# Fitting a helical minibinder to a Bacteroides DUF3823 protein

A tyrosine flanked by aspartates and a glutamate marked one side of the binding site on the target, a DUF3823 domain-containing protein from Bacteroides. Next to this acidic loop lay a cluster of nonpolar side chains, and beyond that a loop rich in small, polar residues. The starting design was a helical minibinder of 63 residues that laid its second and third helices across them.

Target sequence: MKNRLSLIIVCCLLMLSGCSYDNYDEPTSVLSGRVVYNGQALPVKTDGTGFILWQDGYANKSGITLNIAYDGTFSATLFDGEYKLTRRTGGPWVDQPADTVYITVRGNTVVDVPVTPYFTIRDASFQYYDGKVKATFKVDKVVESANVSRLTLCLGKSILTDYNKKEANKTLSNPVISFGEEMTLEADLGSLAGEEYVFARVGVRAAQSSNSEFVYSLPVKVMIR

Starting binder: DLPLLAPYRRFFTRDEWREFQRYVERRLERARRRTPLTAQQERNYVQQLFNAFYRRLQRRRAQ

In silico complex, binder last:
């Protein structure tokens, strides 16, 4: 009786120790959200300049990099816990290197991260005609001191089309912009003329963006045939 | 998976490294089955696993 009870206790302790040793936790909570201005996501390039997440209590002092997707979204699979979020510099918005966002991750968690972009684009529409795509849009100046260094209409085969991944474009350097007013930009299709459709977006780049990144309109499918 | 883990080799003895590789490989395989991961998401996932594993290892070393 005594020996069987002692053996059972030892076996239970070994099983608990074995389970703890072999069964480390793993990240299962998805942190997701958007980079936002006035409650709207800011579309950017593929892998746009984004954020770093930090945690205390680890020997590794490197942060977790969160790049921004073309539609202004981000996500990461994380352990539950407390995170500090900092914005990287050089994106299409004002640098905020000292500002920290505090995030509690408990299960799947959604957070929007506000930024102040140099410019925004609104009311973008696109029309195919005669081997061209015409964009109609407005540019708003958010930061009074900002200067437009580039204005672009990008055309391509992919929804991920941007200035770095385009097959046709019209780009103006240091243009004069009538902010808040309707304007147009046209690009020839070139080699894209044989496609059934293209993706189109307009983008604006501030001279102040040290990574030379644009804010864009969302990509729009434009039927060619 | 070895290139994905390479940045962490220097933190471990040979036996600890084998344990870490097994720990990550099992969990990364499960994560990939649950949802497609981008290369950045895989790097971030492994970094999370390293942080947790190494903290527990350091606690064991301190005893």
């Amino acid at each position: 009786m005594k020996n069987r009870l002692s053996l059972i206790i030892v076996c239970c302790l070994l099983m608990l120790s074995g389970c703890s040793y072999d069964n480390y936790d793993e990240p299962t909570s998805v942190l997701s959200g958007r980079v936002v201005y006035n409650g709207q996501a800011l579309p950017v390039k593929t892998d746009g300049t984004g954020f770093i997440l930090w945690q205390d209590g680890y020997a590794n002092k490197s942060g977790i990099t969160l790049n921004i997707a073309y539609d202004g979204t981000f996500s990461a699979t994380l352990f539950d816990g407390e995170y500090k979020l900092t914005r990287r510099t050089g994106g299409p918005w004002v640098d905020q290197p000292a500002d920290t966002v505090y995030i509690t991750v408990r299960g799947n968690t959604v957070v929007d991260v506000p930024v102040t972009p140099y410019f925004t684009i609104r009311d973008a529409s696109f029309q195919y005609y005669d081997g061209k795509v015409k964009a109609t849009f407005k540019v708003d100046k958010v930061v009074e001191s900002a200067n437009v260094s580039r204005l672009t209409l990008c055309l391509g085969k992919s929804i991920l089309t941007d200035y770095n991944k385009k097959e046709a474009n019209k780009t103006l350097s240091n243009p004069v912009i009538s902010f808040g007013e309707e304007m147009t930009l046209e690009a020839d299709l070139g080699s894209l003329a044989g496609e059934e459709y293209v993706f189109a977006r307009v983008g604006v780049r501030a001279a102040q963006s040290s990574n030379s990144e644009f804010v864009y309109s969302l990509p729009v499918k434009v039927m060619i045939r | 998976d070895l290139p994905l883990l390479a940045p962490y080799r220097r933190f471990f003895t040979r036996d600890e490294w084998r344990e870490f590789q097994r720990y990550v490989e099992r969990r990364l395989e499960r994560a990939r089955r649950r949802t497609p991961l981008t290369a950045q998401q895989e790097r971030n996932y492994v970094q999370q696993l390293f942080n947790a594993f190494y903290r527990r290892l350091q606690r064991r070393r301190a005893q």

All structures and changes in binding described here were predicted by computer, and none was measured. A script chose the mutations and made each variant from the best design so far, called the incumbent.

## Helix 3 and the nonpolar cluster

The first variant was R30T/Q48W/A52K. In the starting binder, R30 formed a salt bridge with target E26, and A52 rested on target F79. Binder Q48 sat among the target's P27, I64, L78 and F79, hydrogen bonding to Q55, Y83 and the F79 backbone. The variant was predicted to bind far more weakly, so the starting design stayed. No reliable bound arrangement emerged, leaving no new contacts to inspect. Tryptophan may have been too bulky for the cluster, or lysine unwelcome beside F79, and threonine could not replace the salt bridge.

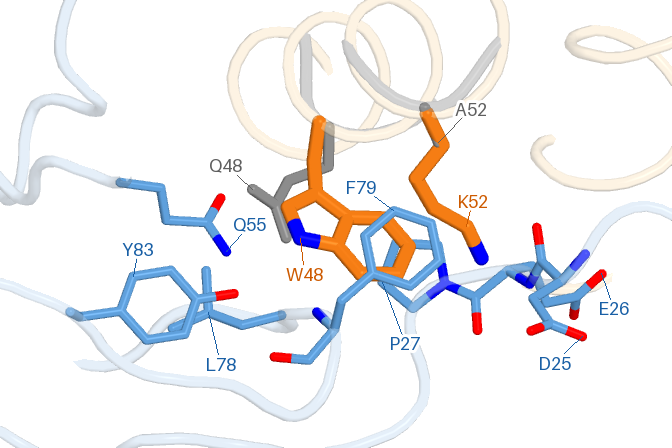
Q48W and A52K laid onto the starting pose, with old side chains in gray, new ones in orange, and target residues, including P27, L78 and F79, in blue. These views use one predicted model apiece and draw its polar contacts as dashes; the text goes by what most predictions agree on, which may be fewer bonds.

Next came Y45F/Q47I/Q48L. Besides Q48, this replaced binder Y45, which touched target P27 and T77 and hydrogen bonded to the P27 backbone, and binder Q47, which hydrogen bonded to the backbone of target S62 and G63. Predicted binding became much tighter, and this variant took over as the incumbent.

F45 now lay against target E26 and P27, and I47 against target S62 and I64. L48 kept the glutamine's nonpolar neighbors without its hydrogen bonds. Burying a polar group means stripping away its water, a cost that hydrogen bonds do not always repay, so hydrocarbon side chains probably suited this surface better. The credit belonged to the three mutations as a group.

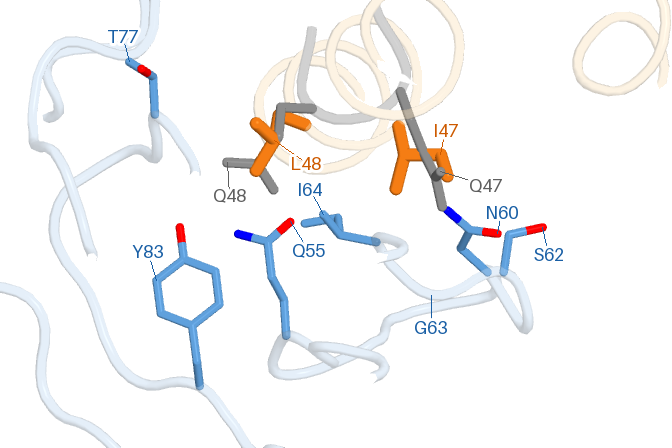
Q48L and Q47I, shown with target Q55, S62, G63, I64 and Y83.

## The outer contacts

R26G/T35R changed a binder residue in helix 2 and another in the following loop, neither in lasting contact with the target. Binding was predicted to be about the same, and the incumbent was kept. G26 made no steady contact either, R35 only grazed target T77, and a contact between binder F11 and target A59 disappeared. Both mutated positions seemed too peripheral to matter much in this design.

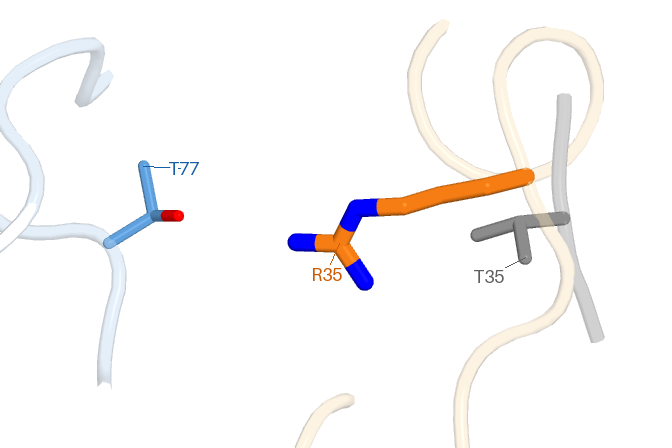
T35R, shown with target T77.

In R34Q/Q40A/R59V, the outgoing binder residues all had partners: R34 formed a salt bridge with target E26, R59 did so with target D22, and Q40 leaned on target T65. This variant was predicted to bind more weakly and was dropped. Q34 and V59 found no stable partners, and A40 just brushed target N67. Binder R30 also lost a salt bridge with target D25, although binder R43 gained hydrogen bonds to target G63 and T65. Removing positive charge opposite an acidic loop was a plausible cause, as was trimming Q40.

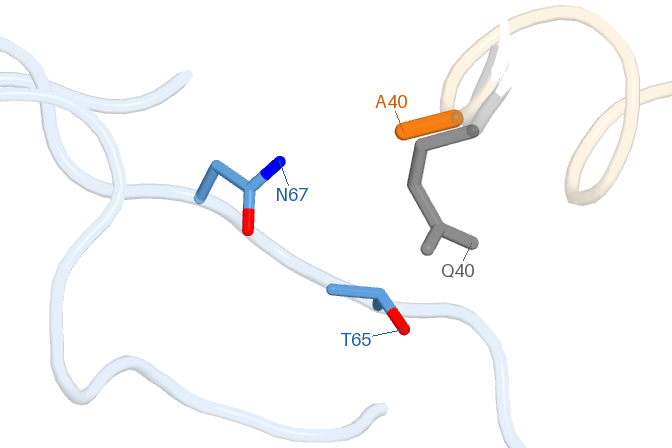
Q40A, shown with target T65 and N67.

## Around target I64 and P27

N44Y/F45M altered neighbors on helix 3. Binder N44 had touched target I64 while hydrogen bonding to the T65 backbone, and F45 had covered target E26 and P27. The prediction was for much weaker binding, leaving the incumbent in place. Y44 still met I64 but reached on to target A76 and the T77 backbone, and M45 also moved to T77. The likely costs were the short asparagine's backbone bond and the ring against P27, since proline stacks well on aromatic faces.

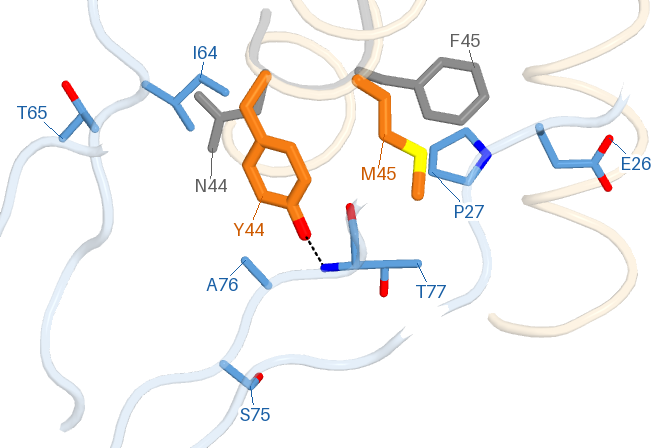
N44Y and F45M, shown with target P27, I64, T65, A76 and T77.

I47E/L48K put charges where binder I47 had met target S62 and I64, and where L48 had nestled among target P27, I64, L78 and F79. It was predicted to bind far more weakly and was discarded. The binder could not be placed with confidence, so its new contacts were unknown. Burying lysine among nonpolar side chains would be expensive, however, and glutamate would be a poor partner for I64.

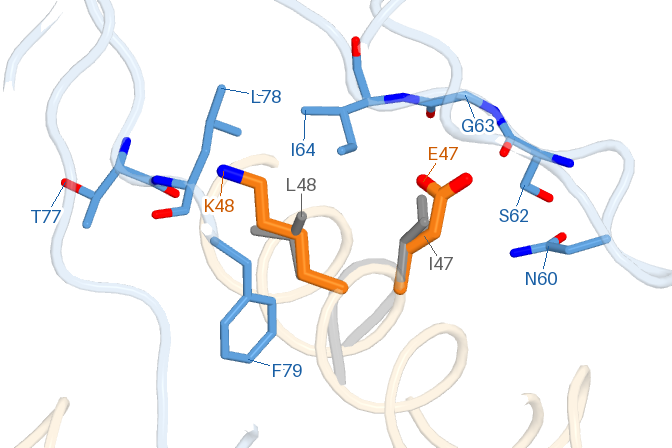
L48K and I47E laid onto the incumbent's pose, with target S62, I64, L78 and F79.

## Around target Y24 and Y58

R56Q/Q58K fell near the binder's end, where R56 only skimmed target Y24 and Q58 had no regular partner. Predicted binding was essentially unchanged, and neither mutation was kept. Q56 settled against Y24, while K58 stayed out of the interface. The extra packing apparently added little.

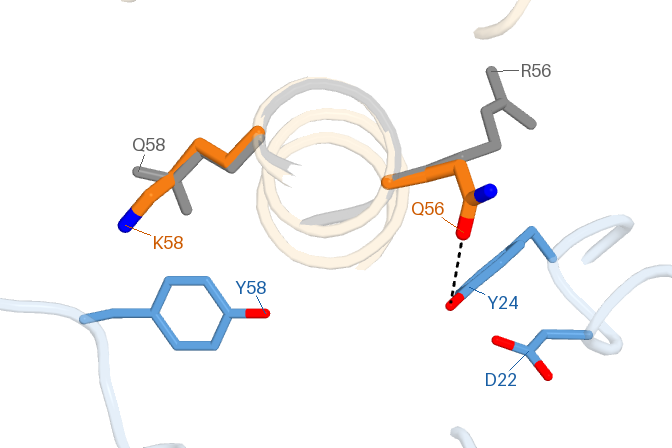
R56Q and Q58K, shown with target D22, Y24 and Y58.

Y23I/R27N/F50S spanned both contacting helices. Binder Y23 had hydrogen bonded to the backbone of target Y24, R27 had held target D25 by a salt bridge and a backbone hydrogen bond, and F50 had rested on target N60. Much weaker binding was predicted, so the incumbent remained.

I23 hardly reached D25, and S50 lost steady contact. N27 kept the backbone bond and touched target E26, but neither it nor binder R30 now formed a salt bridge with D25. Shortening three large side chains probably left both flanks of the site poorly covered.

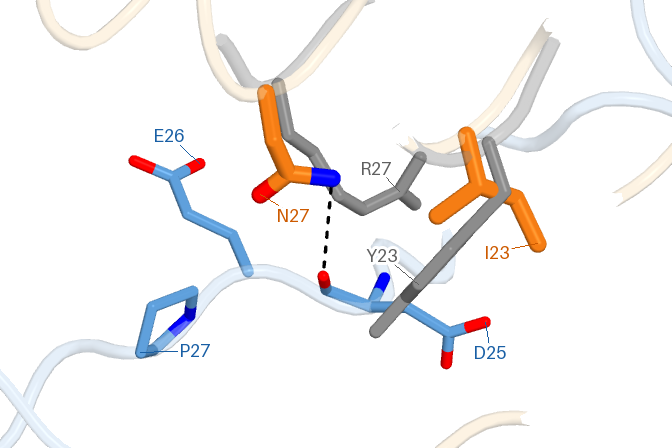
R27N and Y23I, with the earlier binder laid onto the variant's pose beside target D25, E26 and P27.

A52Y/R55E replaced a binder alanine lying against target Y24 and F79, and an arginine that touched and hydrogen bonded to target Y58. The variant was predicted to bind more tightly and became the incumbent.

Y52 kept the alanine's neighbors and extended to target D25, hydrogen bonding to its backbone. E55 still touched Y58, without the hydrogen bond. Contacts on helix 2 shifted too, with binder E19 gaining a hydrogen bond to target Y24 and binder R26 a salt bridge to target D22. The larger side chain may have filled spare room beside F79, though its contribution could not be separated from that of R55E.

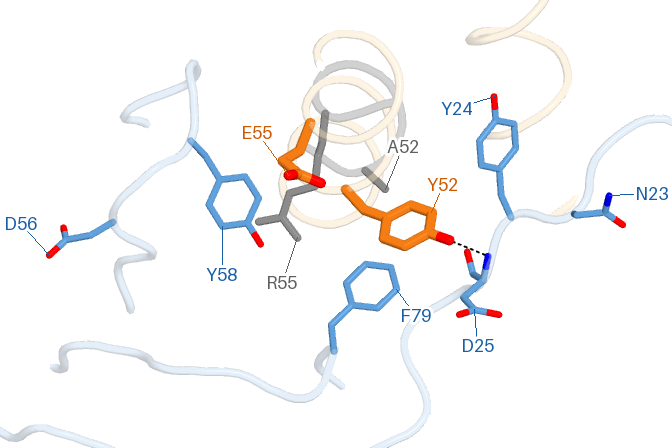
A52Y and R55E, shown with target Y24, D25, Y58 and F79.

Y8F/R27F followed. Binder Y8 made only glancing contact with target N60, whereas R27 now formed salt bridges with target D22 and E26, lay along target Y24 and hydrogen bonded to its backbone. Predicted binding hardly moved, and the incumbent stood. F8 remained marginal, F27 lay against E26, and binder Y52 gained a hydrogen bond to target D25. Exposed salt bridges compete with water, which may explain why so well connected an arginine was replaceable.

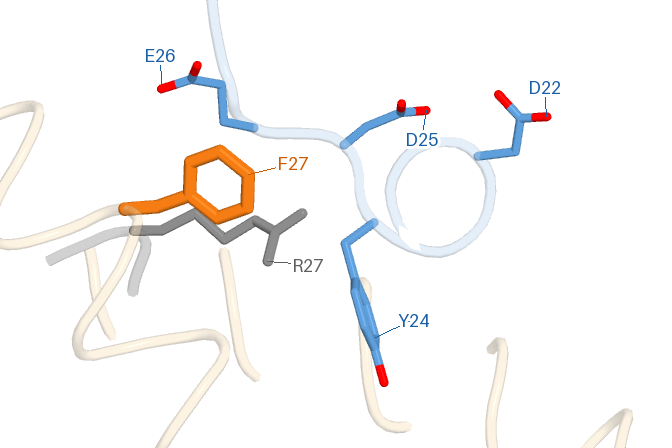
R27F, shown with target D22, Y24, D25 and E26.

## The edge from target A59 to T65

N44R/F45R/I47P changed binder residues that had contacted target I64 and T65, P27, and S62, respectively. The variant was predicted to bind more weakly and was set aside. R44 preserved the asparagine's packing and backbone hydrogen bond, but R45 left P27 for target T77, and P47 only brushed target N60, G63 and I64. Losing the ring on P27 probably hurt again, and proline, which lacks a backbone NH, may have strained the helix.

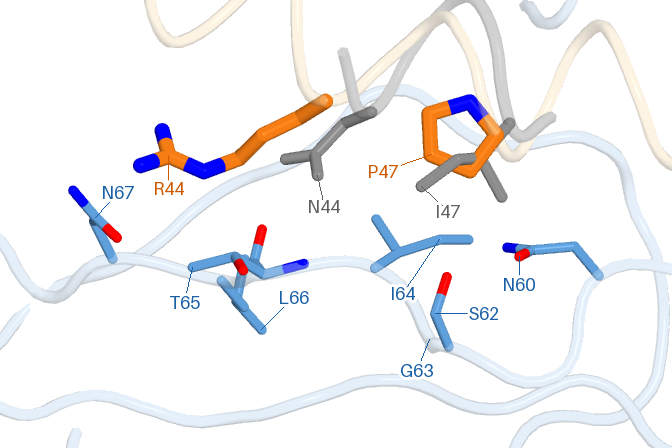
N44R and I47P, shown with target N60, S62, G63, I64 and T65.

F11S/Y54M removed two of the binder's aromatic rings. F11 had no persistent target contact in this incumbent, and Y54 sat on target A59. The result was no appreciable change in predicted binding, and the incumbent was retained. S11 stayed clear of the target while M54 took over the A59 contact, suggesting that methionine could cover this small side chain about as well as tyrosine.

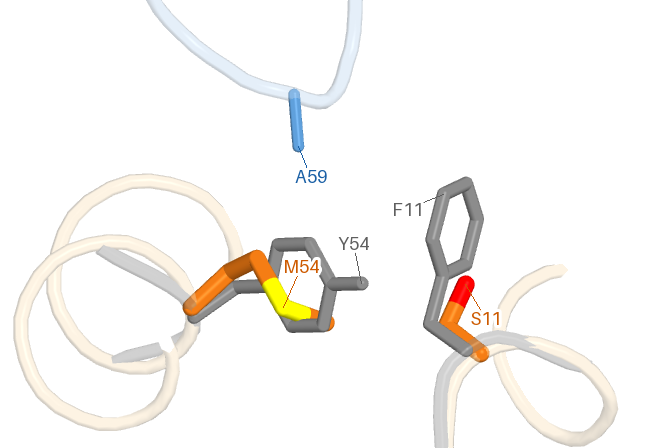
Y54M and F11S, shown with target A59.

## Along the acidic loop

In E19H/Y23M/Q40H, binder E19 had hydrogen bonded to target Y24, and Y23 had pressed against that ring while bonding to the target's D25 backbone. Q40 had touched target T65. Binding was predicted to weaken, and the mutations were not carried forward.

H19 turned to target Y21, M23 kept the Y24 contact without the backbone bond, and H40 scarcely met target T65 and N67. Binder R27 also lost its salt bridges. Lost hydrogen bonds around Y24 offered one explanation, and looser packing on T65 another.

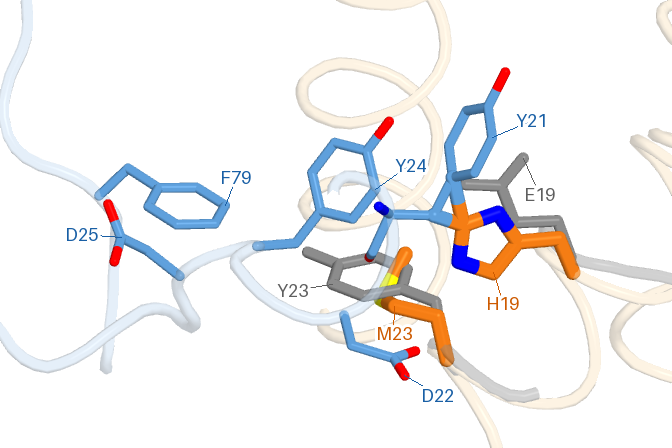
Y23M and E19H, shown with target Y21, D22, Y24 and D25.

R27Y/Y52L exchanged the binder arginine that engaged target D22, Y24 and E26, and the tyrosine that spanned target Y24, D25 and F79. It was predicted to bind about as tightly as the incumbent, which stayed. Y27 lay on target E26 and P27, while L52 touched only F79. Covering F79 may thus have mattered more than reaching D25, unless the new packing at position 27 offset a loss.

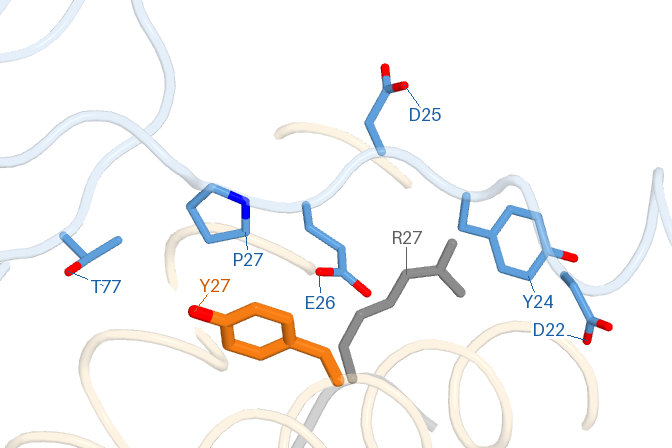
R27Y, shown with target D22, Y24, E26 and P27.

R27Y/F45L/Y52R altered the same two binder residues along with F45, which had rested on target P27. This combination was predicted to bind more weakly and was not adopted. Y27 again met E26 and P27, but L45 only grazed target P27 and T77. R52 touched F79 and formed a salt bridge with D25, while binder E19 and F53 lost their hold on target Y24. Since R27Y had been tolerated alongside Y52L, suspicion fell on the lost ring at 45, the charge at 52, or both.

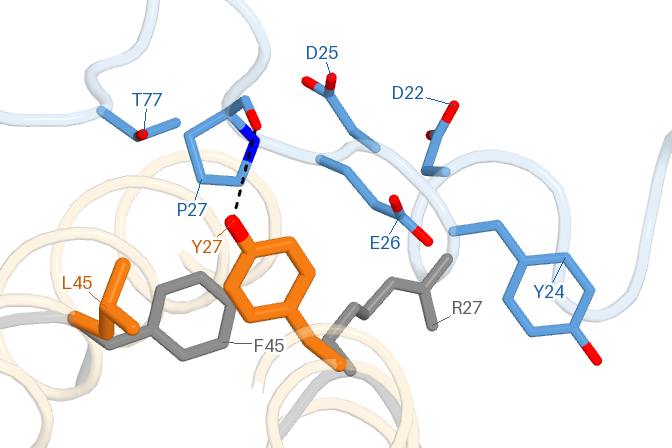
R27Y and F45L, shown with target Y24, E26, P27 and T77.

## The interface as a whole

The best design overall carried Y45F/Q47I/Q48L and A52Y/R55E. It was predicted to bind far more tightly than the starting binder, and its interface was modelled with confidence.

Final binder: DLPLLAPYRRFFTRDEWREFQRYVERRLERARRRTPLTAQQERNFVILLFNYFYERLQRRRAQ

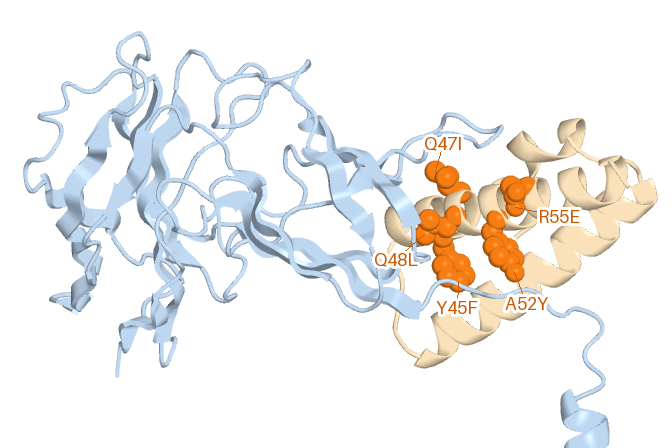
The final complex, with the target in pale blue, the binder in pale orange and side chains that differ from the start as orange spheres.

Above all, the predictions favored a nonpolar center on binder helix 3: leucine at 48 in the target's P27, I64, L78 and F79 cluster, phenylalanine at 45 on P27, and isoleucine at 47 beside S62. They also favored a sizable uncharged residue at 52 over F79, either tyrosine or leucine, each seen together with glutamate at 55. Because the mutations came in groups, these assignments remained inferences.

Around that center, the predictions favored keeping binder Y23 and E19 against target Y24, N44 and Q40 by target T65, F50 on target N60, and arginines such as R30 and R34 facing the acidic loop. Binder position 27 accepted an aromatic ring, and 54 accepted methionine. The changes to avoid, each found only in variants with weaker predicted binding, were charges at 45, 47, 48 or 52, tryptophan at 48, proline at 47, and loss of the ring at 23 or 45.